Client: The target is a DUF4440 domain-containing protein from Pseudomonadota.

Target sequence: MKLKAQTPKILQLAALATALLTLTAFHPGAHDTERSASTNPITDRPPATTAVGTVEAFHSALVRGDTQAALALLADDVLIFESGGVERSKAEYASHHLHADAEFSMAVKRTLESRSTVGSEMFAWVTSVEKVTGTFRNSTINSRSIETMLLTKSAAGWQISHIHWSSAKTLKKFR

Starting minibinder: DSDEEEEELLSAYKDPEMKKLAKKMFKFAKKAKKNGMSPEEFLEVLDKLAEKDPNNPKIFRMYADAFVMFIS

Structure prediction before any mutation:
Amino acid sequence: MKLKAQTPKILQLAALATALLTLTAFHPGAHDTERSASTNPITDRPPATTAVGTVEAFHSALVRGDTQAALALLADDVLIFESGGVERSKAEYASHHLHADAEFSMAVKRTLESRSTVGSEMFAWVTSVEKVTGTFRNSTINSRSIETMLLTKSAAGWQISHIHWSSAKTLKKFR
Amino acid sequence: DSDEEEEELLSAYKDPEMKKLAKKMFKFAKKAKKNGMSPEEFLEVLDKLAEKDPNNPKIFRMYADAFVMFIS
Repeated sequence: MKLKAQTPKILQLAALATALLTLTAFHPGAHDTERSASTNPITDRPPATTAVGTVEAFHSALVRGDTQAALALLADDVLIFESGGVERSKAEYASHHLHADAEFSMAVKRTLESRSTVGSEMFAWVTSVEKVTGTFRNSTINSRSIETMLLTKSAAGWQISHIHWSSAKTLKKFR
Repeated sequence: DSDEEEEELLSAYKDPEMKKLAKKMFKFAKKAKKNGMSPEEFLEVLDKLAEKDPNNPKIFRMYADAFVMFIS
């Protein structure tokens, strides 16, 4: 009796995953990660309890112009892809697009059209499509935003580790 | 393309040991995608790997990068 065609691939993937587990356990590569200087002082806002809640909290912070709250939901080394550019830390995002993104978010309406969530205990993939309408700096905004977020969970809660933003103008509708 | 995105991600790894580990993770991610592993299954593998060192942010960055490779 022949095995299913997928069996050798599954065994190969399992063997590779096992080898990776062995490498991380015996040679942590991260070597000399100092004991974390990051503490959670009582002044920090608690992070959201779910990955989707963290995505929503990030957008809520931008809409109300609370850029500090928005930054608190990003990993320090967040990777952001947008409009032909890359930011590789929350500090870089803060120095480039954060304030413009908040100003834009305060000026427009976002309507969630769809969201897909795939998650595990410590990782989440949240994809959202939104319609964006309004007026910003004398321009009419009528577009779709496509957003991919990857989130990681630590003892301190969920943080956003990757964002991909893209947008396209919505086609002119017939009246 | 996929190779350019991989090199872009790898350029952020300055520690040679971490870079070697990232290359192995990215190879795993590409094989998992090619063999039709679901995103749910891939994230569960990442959970198991992360349990070995749950308080190391550089390891979690690498796992997030591996998922970028998997979905791209």

Consultant: All structures and binding outcomes here are predictions, with no measurements behind them.

Client: What does Ser11Glu + Phe60Lys do to the binder? Ser11 has no steady contact, while Phe60 rests against target Met122, Phe123 and Thr152.

Consultant: Predicted affinity increases, making this design the reference. The pose shifts, Glu11 forms a salt bridge with target Arg88, and Lys60 trades the ring's packing for a hydrogen bond to the backbone of target Lys153. Either polar contact could explain the gain.

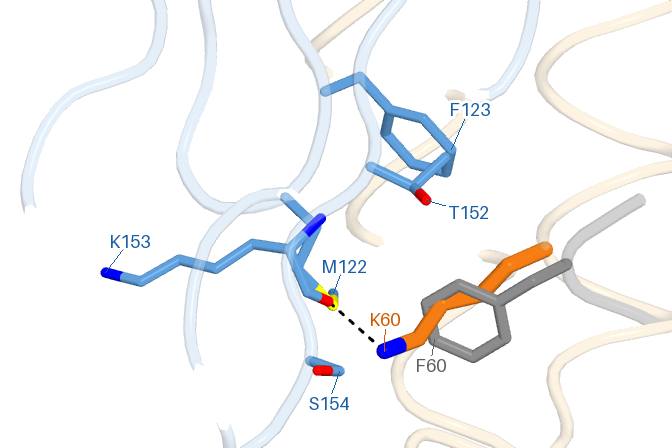
Phe60Lys beside target Met122, Phe123, Thr152 and Lys153, with the old side chain gray, the new one orange and target residues blue. Here and below, any dashes link polar atoms that lie close in one sampled model; the discussion ignores those that don't recur across predictions.

Client: How about Glu11His + Glu41Arg? Glu11 pairs with target Arg88, and Glu41 only grazes target Ile10.

Consultant: Predicted affinity is about the same, so the reference stays. In a shifted pose, His11 lies against Arg88 without a salt bridge, and Arg41 finds no steady partner. That bridge may be dispensable, unless other changes mask its loss.

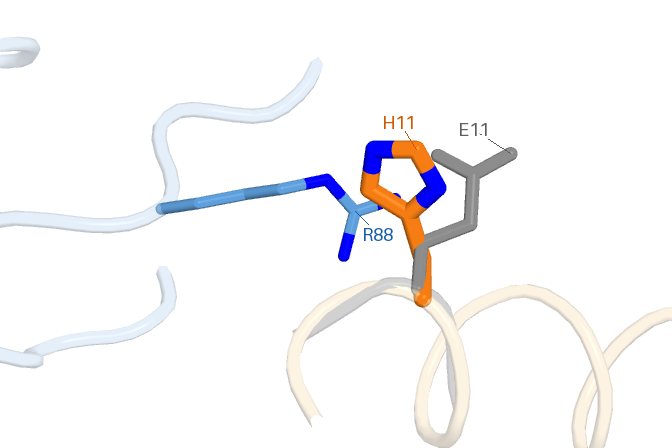
Glu11His beside target Arg88.

Client: And Asp65Glu + Ile71Val? In helix 4, Asp65 hydrogen-bonds to target His162 and Ile71 packs against target Trp125.

Consultant: The pair decreases predicted affinity and is dropped. Glu65 keeps the hydrogen bond and reaches target Leu79, which binder Leu9 stops touching. Val71 still meets Trp125, but with one carbon fewer it may cover the ring less well.

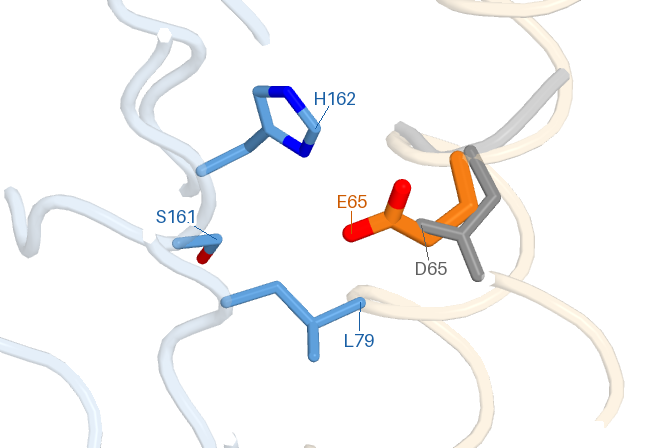
Asp65Glu near target Leu79, Ser161 and His162.

Client: What about Glu40Met + Lys58Asn? Glu40 sits against target Val118, and Lys58 against target Glu34.

Consultant: Predicted affinity decreases relative to the reference. Met40 extends to target Gly119 and Asn58 hydrogen-bonds to target Arg35, while binder Asp47 loses its packing on target Ser120. Removing a positive charge near Glu34 may cost something, though either mutation could be responsible.

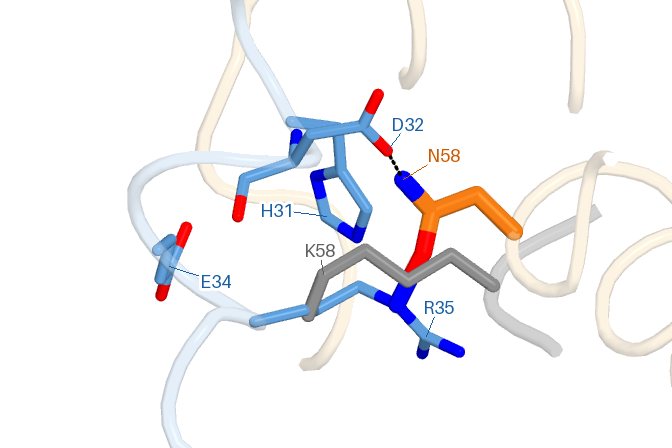
Lys58Asn near target His31, Asp32, Glu34 and Arg35.

Client: How does Asn56Gln + Val68Ile fare? Asn56, in a loop, brushes target His31, and Val68 contacts target Leu150 and His162.

Consultant: Predicted affinity holds roughly level, and neither mutation is kept. Ile68 has the same partners, and Gln56 only skims target His27 and Ala30. Small gains and losses elsewhere may cancel out.

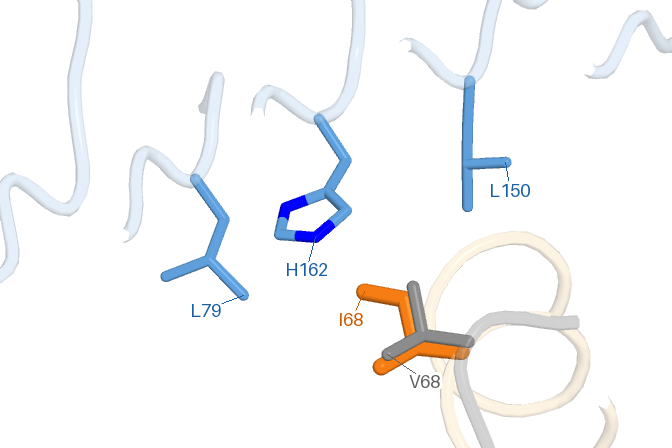
Val68Ile near target Leu79, Leu150 and His162.

Client: What happens with Leu46Tyr + Arg61Gln? Leu46 packs against target Phe123, while Arg61 forms a salt bridge and a backbone hydrogen bond with target Asp77.

Consultant: There is a large decrease in predicted affinity. The pose moves, Tyr46 touches target Met122 as well as Phe123, and Gln61 bonds to the backbone of target Ser161. Neutral glutamine cannot make the salt bridge, although binder Lys58 now pairs with Asp77. Losing arginine's contacts or crowding Phe123 could each be costly.

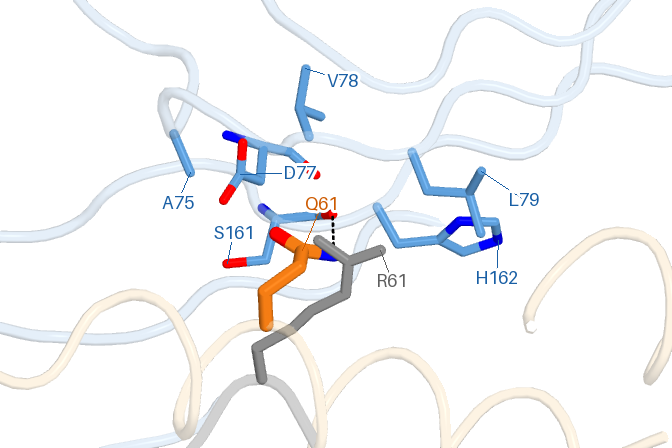
Arg61Gln near target Asp77, Ser161 and His162.

Client: And Glu40Asp + Ile71Trp, where the old residues meet target Val118 and Trp125, respectively?

Consultant: Predicted affinity decreases sharply. Both replacements keep those partners, but binder Pro39 loses contact with Trp125. The bulky Trp71 may disturb the shared packing there. Since valine also featured in a decrease, position 71 may need isoleucine's size, though neither change is tested alone.

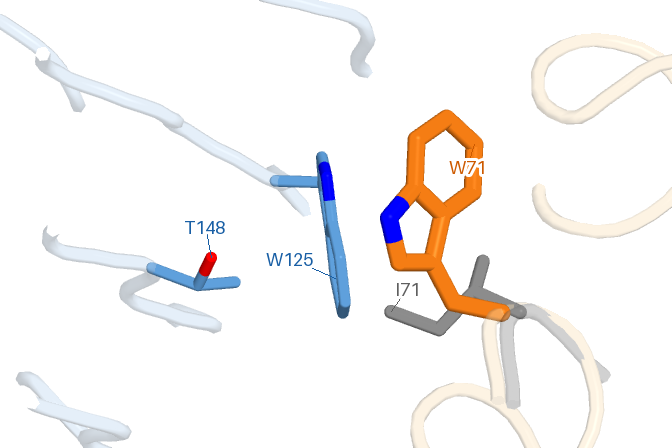
Ile71Trp near target Trp125 and Thr148.

Client: What of Glu8Ile + Asp47Ser? Glu8 touches target Phe81 and makes a salt bridge with target Arg88. Asp47 hydrogen-bonds to target Ser120 and the backbone of Glu121 and Met122.

Consultant: This design increases predicted affinity and becomes the reference. Ile8 gives up the salt bridge but keeps Phe81 and its own backbone hydrogen bond to Arg88. Ser47 preserves the bonds to the target loop, and binder Glu51 now packs against Glu121 and Met122. Isoleucine probably suits the aromatic ring, while serine may help by removing a negative charge beside Glu121.

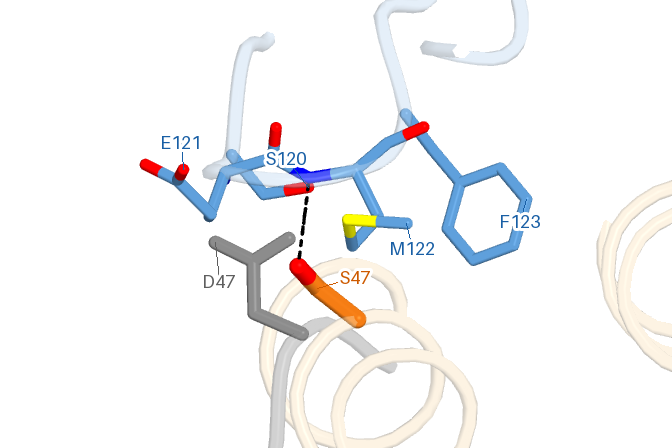
Asp47Ser beside target Ser120, Glu121, Met122 and Phe123.

Client: How about Glu11Asp + Pro39Tyr? Glu11 lies along target Arg88 and pairs with its charge, and Pro39 rests on target Trp125.

Consultant: Predicted affinity decreases steeply. The shorter Asp11 keeps the salt bridge without the packing, and Tyr39 still meets Trp125. The contacts explain little, but tyrosine may be too large for a spot that suits compact, rigid proline.

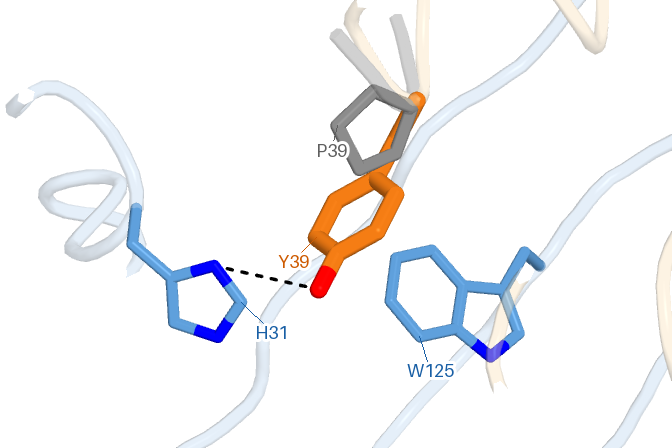
Pro39Tyr near target His31 and Trp125.

Client: And Pro39Phe + Leu49Tyr? Pro39 contacts target Trp125, and Leu49, also in helix 3, contacts target Leu21.

Consultant: The decrease in predicted affinity is large, and the binder cannot be placed with confidence, so there are no reliable new contacts. Both aromatic replacements of Pro39 accompany big losses, suggesting limited room, although Tyr49 may also contribute here.

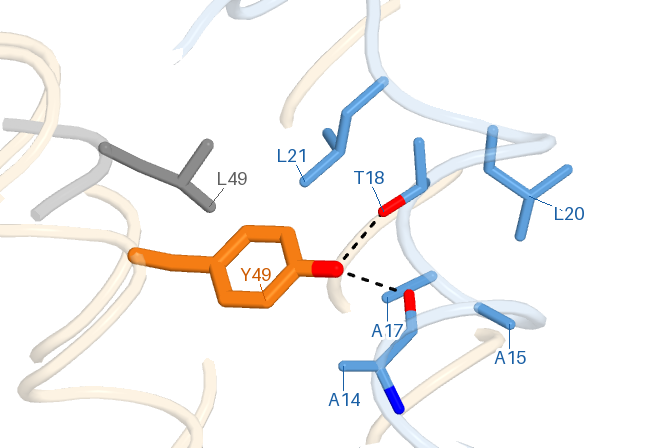
Leu49Tyr near target Ala17, Leu20 and Leu21.

Client: What does Glu40Leu + Leu46Phe do? The old side chains pack against target Val118 and Phe123, respectively.

Consultant: It decreases predicted affinity. Leu40 stays on Val118, but Phe46 hardly reaches Phe123, and binder Leu43 loses target Gly119. A rigid ring may fit this face of helix 3 less well than leucine.

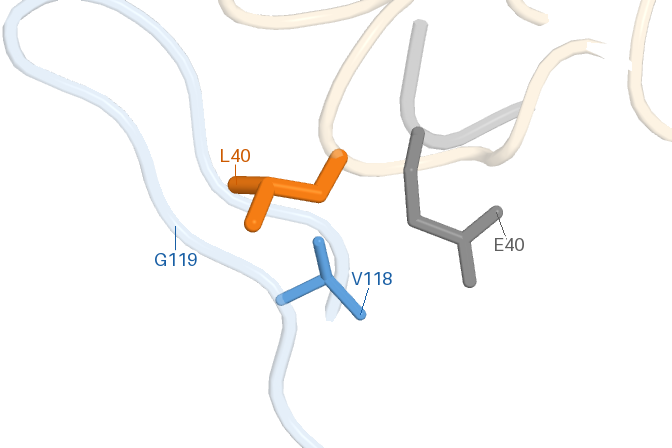
Glu40Leu beside target Val118 and Gly119.

Client: What about Glu5Leu + Val68Ile? Glu5, in helix 1, just brushes target Phe81, and Val68 touches target His162.

Consultant: Predicted affinity increases, and both mutations enter the reference. Leu5 packs against Phe81 and Ile68 stays on His162, while binder Arg61 loses its salt bridge to target Asp77. Hydrophobic cover for Phe81 is the likelier cause, since Val68Ile featured in an unchanged result earlier, albeit in a different background.

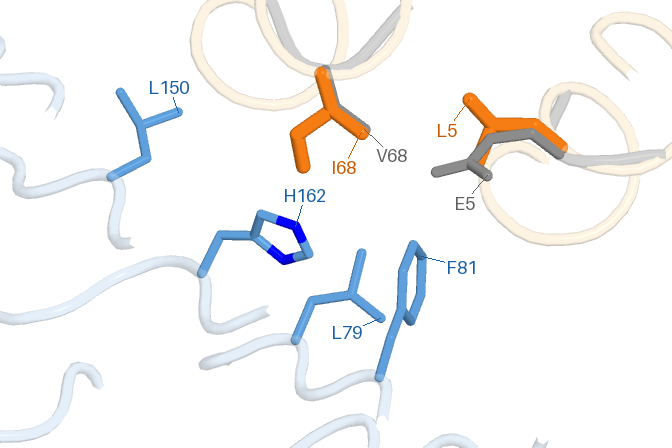
Glu5Leu + Val68Ile near target Phe81, Leu150 and His162, with the old binder laid onto the new pose.

Client: How does Glu41Gln + Leu43Asp fare? Glu41 grazes target Pro28, while Leu43 nestles against target Val118, Gly119, Phe123 and Ala124.

Consultant: Predicted affinity decreases greatly. Gln41 has no steady contact, Asp43 retains only Val118, and binder Ser47 loses its bonds to the target backbone at Glu121 and Met122. Putting a charge into this hydrophobic patch probably loosens the neighboring loop contacts too.

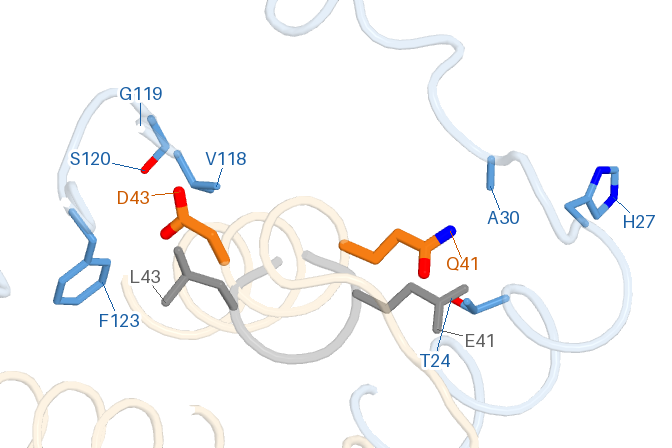
Glu41Gln + Leu43Asp near target His27, Val118, Gly119, Ser120 and Phe123.

Client: And Glu40Val + Leu46Phe, again changing the residues on target Val118 and Phe123?

Consultant: Against the reference, predicted affinity decreases. Val40 and Phe46 both keep their partners, yet binder Leu43 again loses target Gly119, and binder Lys60 loses target Thr152. Phe46 may unsettle nearby packing even when it reaches Phe123, but its effect cannot be separated from losing Glu40.

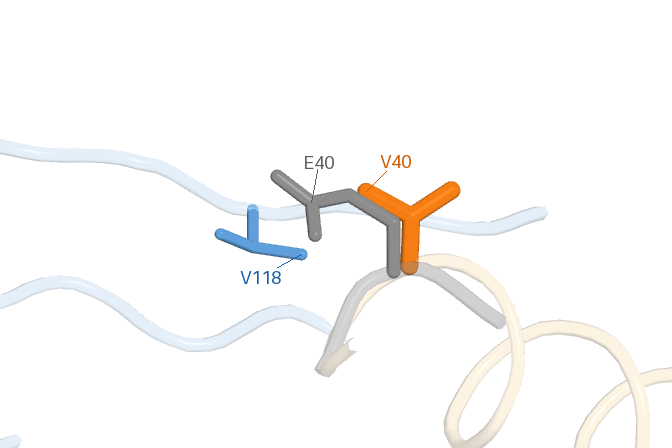
Glu40Val beside target Val118, with the old binder laid onto the new pose.

Client: What happens with Glu44Ala + Pro54Asn? Glu44 lightly touches target His31 and Ser120, and Pro54, in a loop, skims target Met122.

Consultant: The result is a decrease in predicted affinity. Ala44 still grazes Ser120 and Asn54 still grazes Met122, so the contacts offer no clear explanation. Proline may help hold the binder's loop in shape.

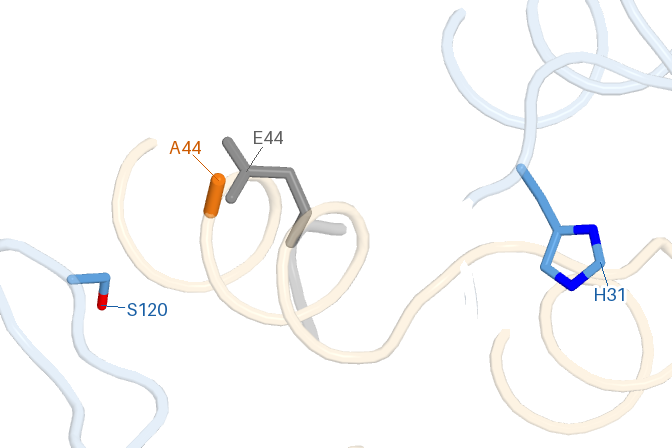
Glu44Ala near target His31 and Ser120.

Client: How about Leu21Met + Asn56Ser? Leu21, in helix 2, packs against target Ile10, and Asn56 brushes target Lys9.

Consultant: Predicted affinity is essentially unchanged, so the reference stands. The pose shifts, Met21 meets target Leu23 and Phe26, and Ser56 has no steady partner. One hydrophobic contact seems able to substitute for another here.

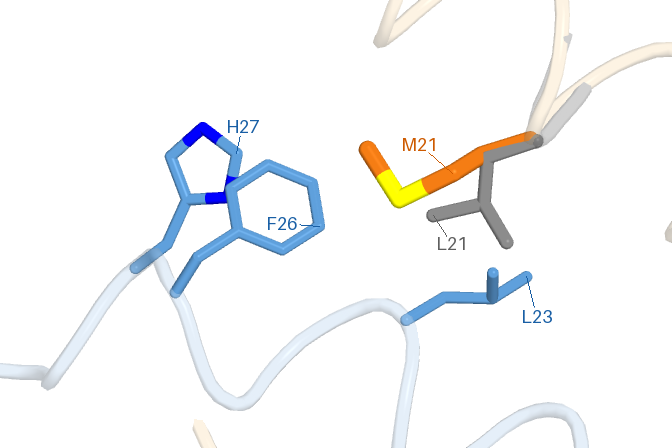
Leu21Met near target Leu23, Phe26 and His27, with the old binder laid onto the new pose.

Client: Which design is best overall?

Consultant: The one carrying Glu5Leu + Glu8Ile + Ser11Glu + Asp47Ser + Phe60Lys + Val68Ile. Its predicted affinity is far higher than at the start, and its interface is modelled with confidence.

Final sequence: DSDELEEILLEAYKDPEMKKLAKKMFKFAKKAKKNGMSPEEFLEVLSKLAEKDPNNPKIKRMYADAFIMFIS

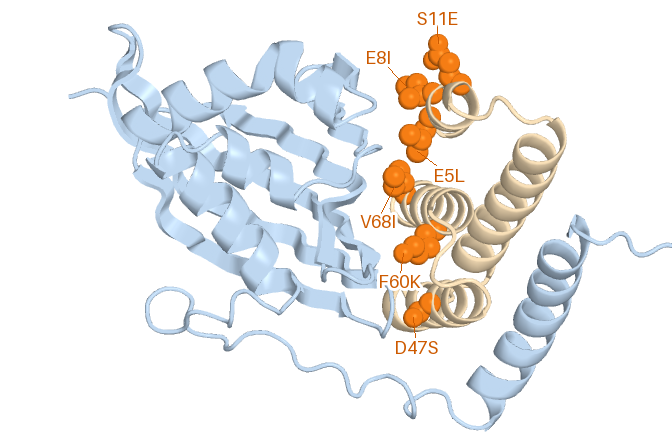
The final complex, with the target pale blue, the binder pale orange and side chains that differ from the start as orange spheres.

Client: So what does this target want from a binder?

Consultant: The predictions favor modestly sized hydrophobic side chains on its strands: binder Leu5 and Ile8 on target Phe81, Leu43 on Val118 and Phe123, Leu46 on Phe123, and Pro39 and Ile71 on Trp125. The binder's Tyr63 and Phe67 add aromatic packing on Phe123 and Trp125, and isoleucine or valine at 68 meets target His162. Binder Leu21, Met25, Phe28 and Leu49 cover the target's hydrophobic N-terminal helix, though their partners vary between poses.

Around that core, the predictions favor polar side chains that bond to the target backbone: a small, neutral Ser47 at Glu121 and Met122, Lys60 at Lys153, and Arg61 at Asp77. Binder Glu11 pairs with target Arg88, but individual salt bridges appear less essential.

They disfavor a negative charge at binder position 43, aromatic rings at 39 or 46, resizing Ile71, and replacing Glu40 or Arg61. Because every mutation comes paired with another, these preferences remain inferences.